Fitting a minibinder to a loop-rich site on a MYG1 family protein

This site posed a problem of mixed chemistry. On the target, a MYG1 family protein from Bacillota, aromatic rings lay among histidines, charged side chains and glycines, mostly in loops. A binder had to cover the nonpolar surfaces while supplying partners for the polar groups it shielded from water.

Target sequence: MSMQVPKNGFTHGGKFHADDVFSTALLRILRPDFTVTRGFSVPENFDGIVYDIGNGPFDHHAADRAERPNGIPYAAFGLLWKEFGAQLVGENQARLLDENFVQPLDLNDNTGESCLLADAIGGFNPLWDQPQDPDACFARAVDFAQVILENNIEA

Starting binder, a helical design of 91 residues: MKKEKRKKLLKRLRKKVKKIKENPNNYQLPEDFIDEVKKELHQKELFSDKEFLKEILELAEDMKKYVGHFDYIQQRADDLIKRIKKQIKEQ

Structure prediction before any mutation:
Amino acid sequence: MSMQVPKNGFTHGGKFHADDVFSTALLRILRPDFTVTRGFSVPENFDGIVYDIGNGPFDHHAADRAERPNGIPYAAFGLLWKEFGAQLVGENQARLLDENFVQPLDLNDNTGESCLLADAIGGFNPLWDQPQDPDACFARAVDFAQVILENNIEA
Amino acid sequence: MKKEKRKKLLKRLRKKVKKIKENPNNYQLPEDFIDEVKKELHQKELFSDKEFLKEILELAEDMKKYVGHFDYIQQRADDLIKRIKKQIKEQ
């Protein structure tokens, strides 16, 4: 039986990257009423899915991080795609999208390897010296990423 | 030349650390520092010099002193420092 996406999620606050943005987009596609909270520390006994923070199954920041057989490390997006991607597109297409779409984003997040899509997502962050709501900026980035992810799923 | 590019990068990073010190509640400045250094480490072009890496390490450790109230960012800073130390050993 496939794991279901709970309504509530928690991911890191602060500067966002393609990893946490596309992770959020994926979860929202799987569960349209998905709600995310962002913070610098995971609340004790959080009731929901925690990703890209907290050293759990969908985090890649501590310990030896998992890698694909070809050596490309997982980031949070890749870990979530590994768990949930086949529910959306079936096993064969999930594997192809991992190779062609997800791996470049995971590699960029883990290593800094150039990725224009990741740069575009990063461009949604607030400027350091201007008054902007970072959660509103994050929401706009997620909206953008969801369109892209949906189109790659439908292709 | 690599030597001039290293000087320019070091000057820029020192300026970033100064801004971090001057803006202790700003999360974006230390994250921008971390992201820039991570990218430069991965490219390996400028970071093939052990003495340059030691200067970068000193800056990263200095920057870390000002992010202790952001647990997640402190974790990112620790990871960056670990990566710099690993590359120094590989020289």
């Amino acid at each position: 039986m496939s794991m279901q996406v709970p309504k509530n999620g928690f991911t890191h606050g602060g500067k966002f990257h393609a990893d946490d943005v596309f992770s959020t987009a994926l979860l929202r596609i799987l569960r349209p009423d998905f709600t995310v909270t962002r913070g610098f520390s995971v609340p004790e006994n959080f009731d929901g899915i925690v990703y890209d923070i907290g050293n759990g199954p969908f985090d890649h920041h501590a310990a030896d991080r998992a890698e694909r057989p070809n050596g490309i490390p997982y980031a949070a997006f890749g870990l979530l795609w590994k768990e949930f991607g086949a529910q959306l597109v079936g096993e064969n297409q999930a594997r192809l999208l991992d190779e062609n779409f997800v791996q470049p984003l995971d590699l960029n997040d883990n290593t800094g390897e150039s990725c224009l899509l990741a740069d575009a997502i990063g461009g949604f962050n607030p400027l350091w010296d201007q008054p902007q709501d970072p959660d509103a900026c994050f929401a706009r980035a997620v909206d953008f990423a969801q369109v892209i992810l949906e189109n790659n799923i439908e292709a | 030349m690599k030597k001039e590019k290293r000087k320019k990068l070091l000057k820029r990073l020192r300026k970033k650390v100064k801004k971090i010190k001057e803006n202790p509640n700003n999360y974006q400045l230390p994250e921008d520092f971390i992201d820039e250094v991570k990218k430069e480490l991965h490219q390996k072009e400028l970071f093939s010099d052990k003495e340059f890496l030691k200067e970068i390490l000193e800056l990263a450790e200095d920057m870390k002193k000002y992010v202790g109230h952001f647990d997640y960012i402190q974790q990112r800073a620790d990871d960056l420092i670990k990566r710099i130390k690993k590359q120094i050993k590989e020289q």

All structures and outcomes here came from computational prediction, and real binding may differ. Each candidate carried substitutions in the binder and was compared with the parent, the best design up to that point.

The first candidate combined p.Tyr27Ser, p.Leu29Phe and p.Asp35Leu, and predicted affinity fell sharply. In the parent, Tyr27 rested against target Gly14 and Phe40, Leu29 lay on target Trp128, and Asp35 formed a salt bridge with target Lys15 and a hydrogen bond with target His17. The candidate could not be placed reliably. Losing a ring or a charge partner could have contributed, but the effects were inseparable.

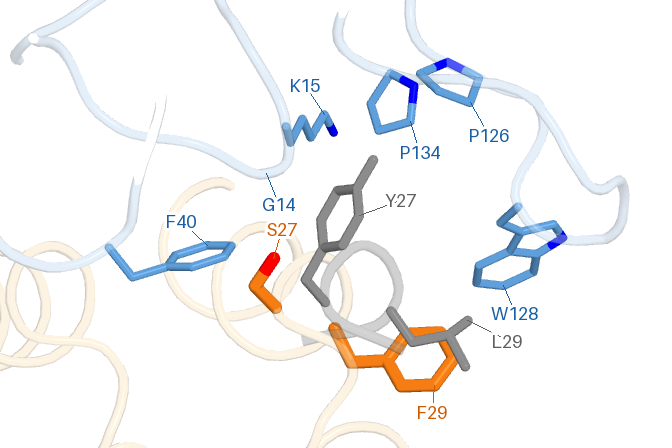
Binder p.Tyr27Ser and p.Leu29Phe near target Gly14, Phe40 and Trp128, with old side chains gray, new ones orange and target residues blue. Throughout, dashed lines are the polar contacts of just the one model drawn; a bond that most other predictions lack is treated as absent in the text.

The combination of p.Glu31Ser, p.His42Leu and p.Tyr72Trp was predicted to be strongly deleterious. Binder Glu31 had hydrogen bonded to the target Lys15 backbone, His42 to target Glu113, and Tyr72 to target His12 while nestling among target Phe40, Ile53 and His61. No trustworthy complex emerged. Serine is shorter, leucine has no polar side-chain group, and tryptophan is bulkier and lacks the hydroxyl, so any of them might have disturbed the fit.

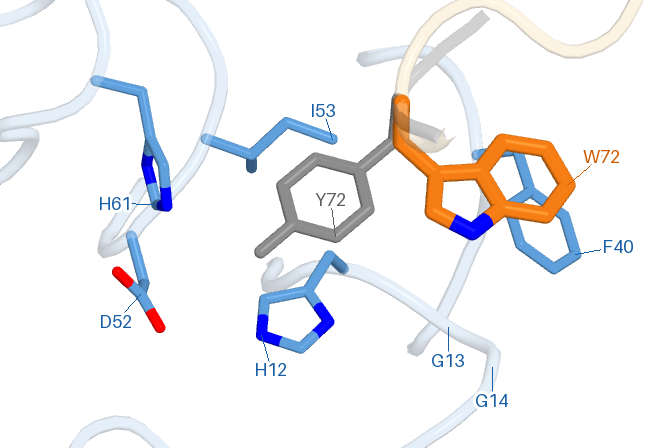
Binder p.Tyr72Trp, laid onto the parent's pose, beside target His12, Phe40, Ile53 and His61.

With p.Gln28Phe, p.Val37Ser and p.Phe70Asp, predicted affinity rose. Binder Gln28 had touched target Trp128 and hydrogen bonded to the target Pro126 backbone. Phenylalanine gave up that bond but spread across target Gly14, Lys15, Asn125, Pro126 and Pro134, where glycine and proline offer surfaces that suit a flat ring. Binder position 37 made no lasting contact, and Asp70 still lay against target Phe40. The broader packing was a plausible, though unisolated, cause. This candidate became the parent.

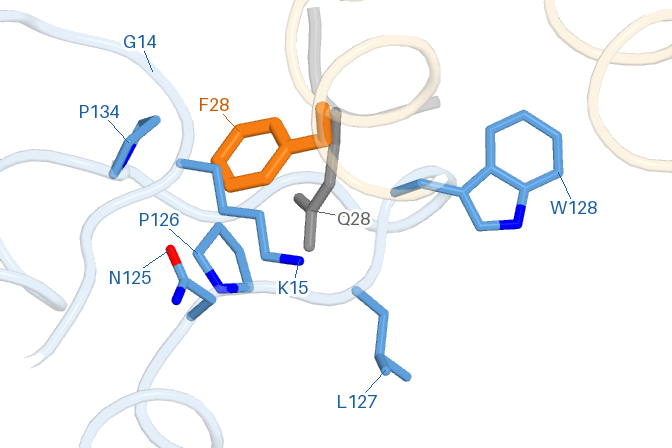
Binder p.Gln28Phe among target Gly14, Lys15, Asn125, Pro126, Trp128 and Pro134.

A candidate bearing p.Asp32Glu, p.Tyr72His and p.Gln75Thr was disfavored by the calculation. The longer Glu32 lost the salt bridge to target Lys15 despite keeping its charge. His72 preserved the hydrogen bond to target His12, but Thr75 lost the bonds that glutamine had made to target Asn55 and the His61 backbone. Side-chain reach seemed to matter as well as polarity.

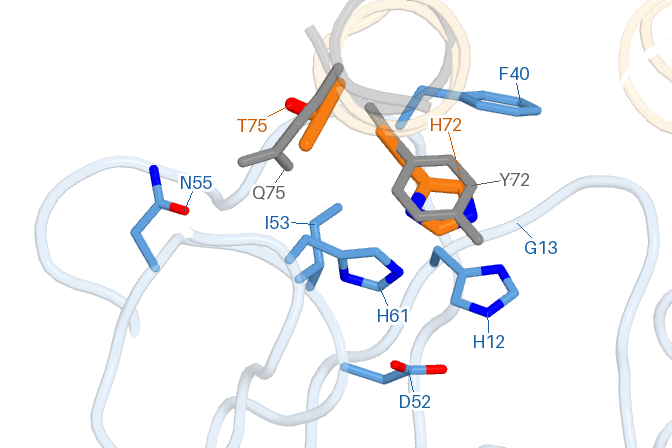
Binder p.Tyr72His and p.Gln75Thr near target His12, Ile53, Asn55 and His61.

Pairing p.Phe28His with p.Asp35Thr brought a steep fall in predicted affinity, and the binding geometry became uncertain. Histidine put a smaller, more polar ring where phenylalanine had covered the target's prolines, and threonine removed a negative charge facing target Lys15 and His17. Either change could have been responsible.

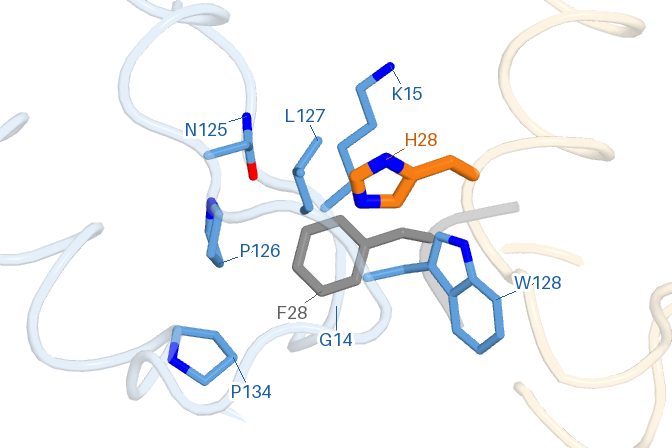
Binder p.Phe28His beside target Lys15, Asn125, Pro126 and Pro134.

On its own, p.Glu40Ile was predicted to be beneficial. Neither side chain at this position in the binder's second helix touched the target consistently, so direct contacts did not explain the gain. Elsewhere, binder Phe28 reached target Trp128, Asp71 hydrogen bonded to target Ser41, and Arg83 moved away from the like charge of target Arg65 and bonded to the target Thr111 backbone. A subtle repositioning was possible. Ile40 was carried forward.

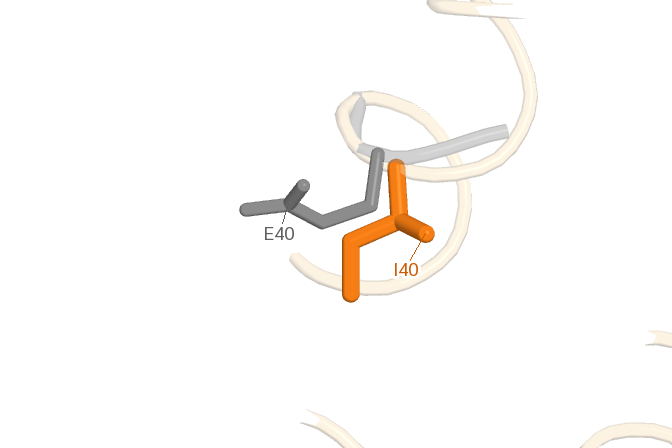
Binder p.Glu40Ile, with no target residue near enough to be drawn.

Predicted affinity fell with p.Leu29Ile, p.Glu31Ser and p.Arg83Phe. Ile29 stayed on target Trp128, but Ser31 lost the hydrogen bond to the target Lys15 backbone, and Phe83 no longer engaged target Thr111. Binder His42 also lost its bond to target Glu113. New contacts elsewhere apparently did not compensate for these polar links.

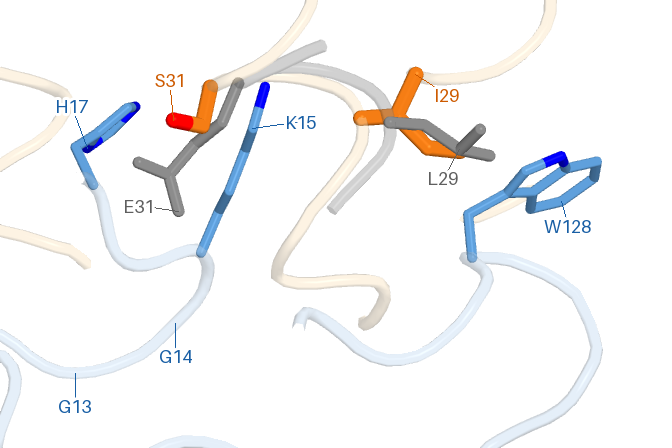
Binder p.Glu31Ser and p.Leu29Ile near target Lys15 and Trp128.

The double substitution p.Asn23Ala and p.Leu29Ala was predicted to be deleterious. Both original side chains had leaned on target Trp128. Ala23 only grazed it, Ala29 lost regular contact, and binder Phe28 also left the ring. Although binder Asn26 moved against it, methyl groups probably covered too little of the large indole.

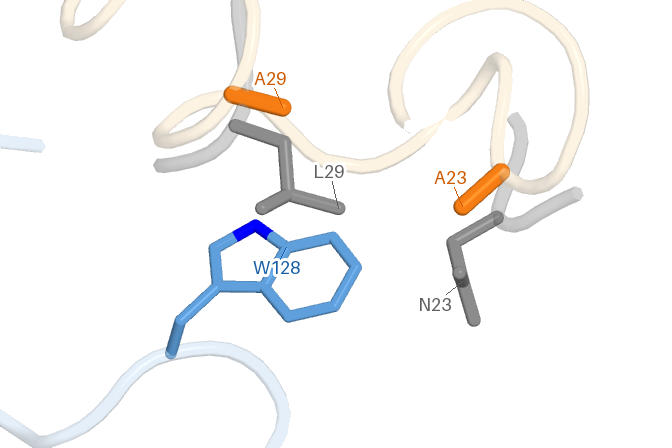
Binder p.Asn23Ala and p.Leu29Ala around target Trp128.

The single substitution p.Asp32Asn was predicted to be neutral. In this parent, Asp32 made only glancing contact with target Lys15, whereas asparagine formed a hydrogen bond to it. The new bond may simply have offset the lost charge attraction, and the parent was retained.

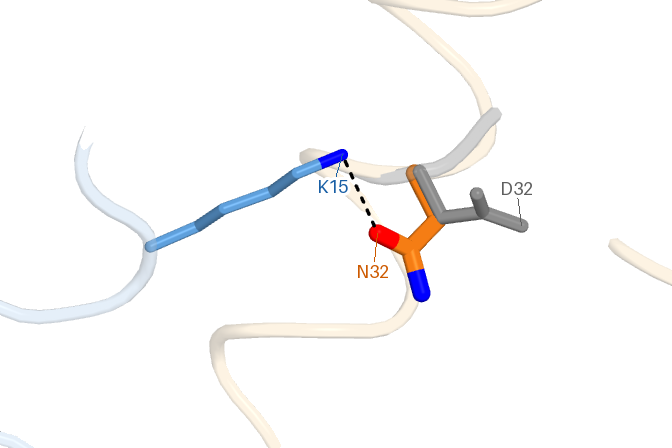
Binder p.Asp32Asn beside target Lys15.

The calculation disfavored p.Leu29Met, p.Asp71Tyr and p.Ile73Phe together. Met29 still met target Trp128 and Phe73 still met target Phe40, while position 71 exchanged a hydrogen bond with target Ser41 for one with target Asn55. However, binder Asn23 and Phe28 slipped off the tryptophan, and binder Tyr72 lost its backbone hydrogen bond to target Phe40. The replacements may have displaced their neighbors.

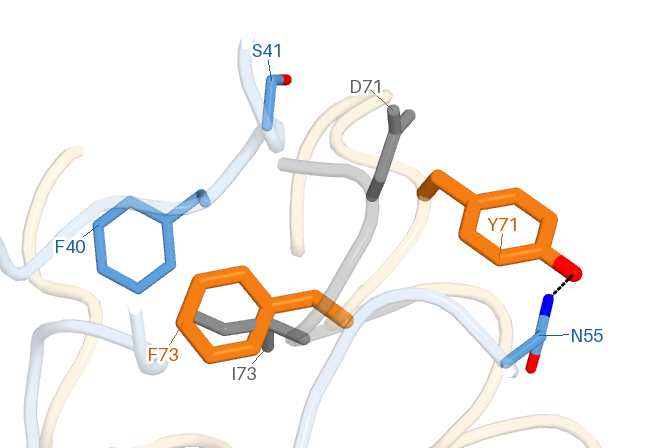
Binder p.Asp71Tyr and p.Ile73Phe near target Phe40, Ser41 and Asn55.

A candidate with p.Asp79Asn and p.Lys82Arg, both in the binder's fourth helix, was favored by the calculation. Asp79 had only brushed target His61, but Asn79 hydrogen bonded to its backbone. Unlike a carboxylate, an amide can donate to a backbone carbonyl, which might explain the gain. Arg82 lost lysine's faint contact with target Ala63, though an indirect contribution could not be excluded. Both substitutions entered the parent.

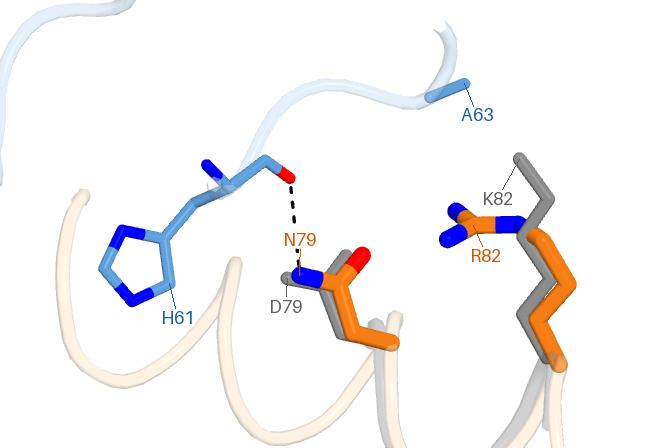
Binder p.Asp79Asn and p.Lys82Arg near target His61 and Ala63.

In this new background, p.Asp32Asn left predicted affinity essentially unchanged. Here Asp32 had formed a salt bridge with target Lys15, and asparagine replaced it with a hydrogen bond. A formal charge thus seemed dispensable at this position, perhaps because binder Asp35 also paired with that lysine. The parent kept aspartate.

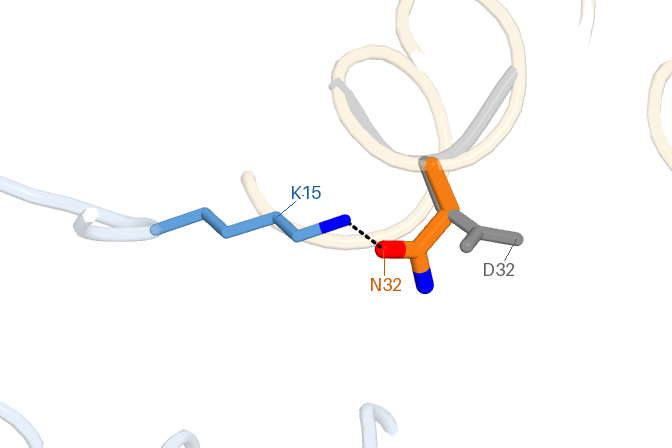
Binder p.Asp32Asn next to target Lys15.

Combining p.Asn23His, p.Asp32Asn and p.Asp71Gln was predicted to be neutral. His23 took over the contact with target Trp128, Asn32 again hydrogen bonded to target Lys15, and Gln71, like aspartate before it, only skimmed target Phe40 and Ser41. Each position roughly kept its role, and nothing was carried forward.

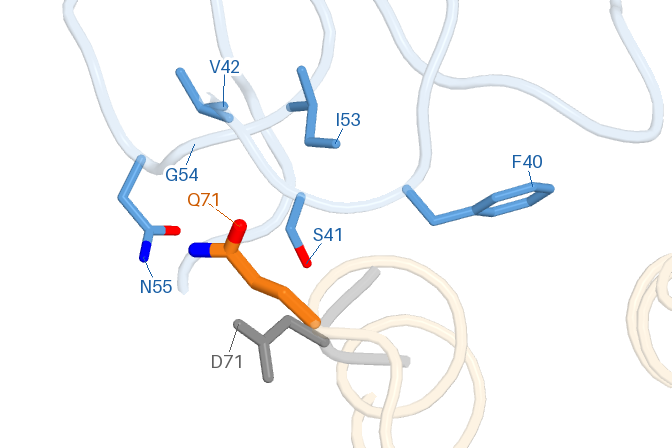
Binder p.Asp71Gln near target Phe40, Ser41 and Asn55.

A large drop in predicted affinity followed p.Leu29Ile, p.Lys38Arg and p.Arg76Val. Binder Lys38 had hydrogen bonded to the target Asp109 backbone and rested on target Thr111, whereas arginine only skirted that stretch. Backbone oxygens at a helix end can suit a compact ammonium group, and the broad guanidinium may have fitted poorly. Ile29 kept its contact with target Trp128, and position 76 touched the target only lightly before and after, but neither could be cleared of a share in the loss.

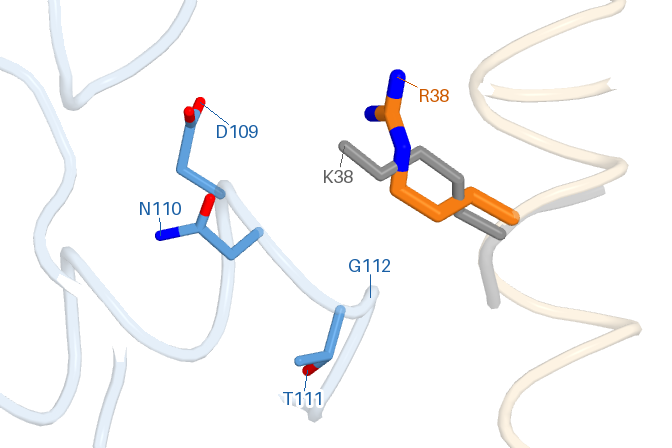
Binder p.Lys38Arg beside target Asp109, Asn110, Thr111 and Gly112.

The calculation was indifferent to p.Lys19Leu, p.Tyr27Pro and p.Asp71Gln. Leu19 lay on target Trp128 as lysine had, Pro27 maintained tyrosine's contacts with target Gly14 and Phe40, and Gln71 remained peripheral. Hydrocarbon surface apparently sufficed at binder positions 19 and 27, the latter near the start of a helix, where proline is often tolerated. The parent was unchanged.

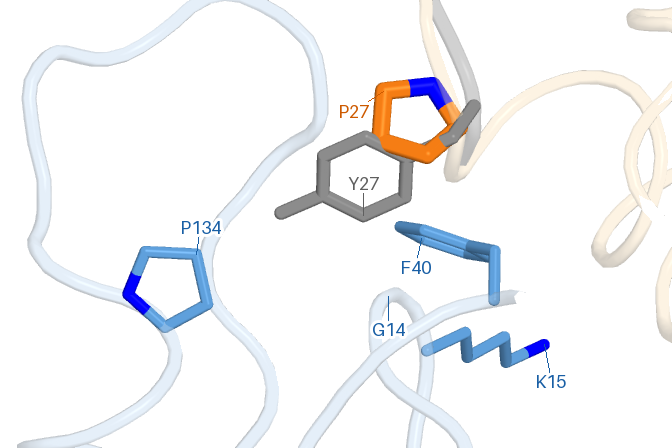
Binder p.Tyr27Pro near target Gly14 and Phe40.

The best design overall therefore carried p.Gln28Phe, p.Val37Ser, p.Glu40Ile, p.Phe70Asp, p.Asp79Asn and p.Lys82Arg. It was favored over the starting binder by a wide margin, and its interface was modelled with confidence.

Final binder: MKKEKRKKLLKRLRKKVKKIKENPNNYFLPEDFIDESKKILHQKELFSDKEFLKEILELAEDMKKYVGHDDYIQQRADNLIRRIKKQIKEQ

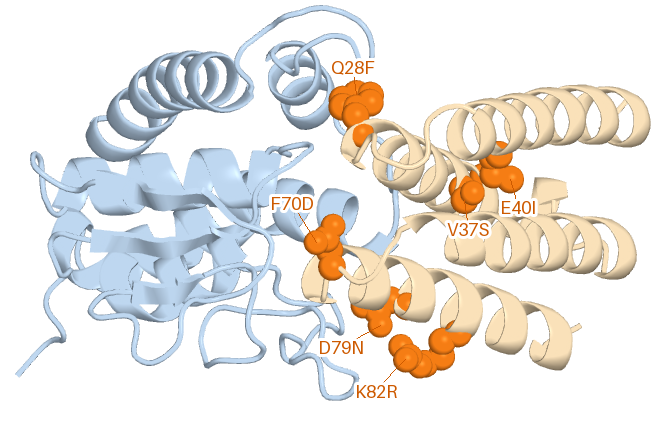
The final complex, with the target pale blue, the binder pale orange and side chains that differ from the start as orange spheres.

The predictions favored a binder that covered the target's rings and answered its polar groups at the right distance. Binder positions 19, 23, 28 and 29 surrounded target Trp128, with phenylalanine at 28 and leucine at 29 preferred, while Tyr27, Tyr72 and Ile73 covered target Phe40. Target Lys15 was served by binder Glu31, by Asp35, which also bonded to target His17, and by aspartate or asparagine at 32. Binder Lys38, His42 and Arg83 supplied hydrogen bonds along target residues 109 to 113, Tyr72 bonded to target His12, and the amides of Gln75 and Asn79 met the target His61 backbone.

Binder positions 19, 23, 27 and 71 tolerated some variation. Mostly on the evidence of combined substitutions, the predictions argued against trimming side chains around target Trp128, removing the carboxylate at binder position 35, shortening binder Glu31 or Gln75, and putting bulkier groups in place of binder Lys38 or Tyr72.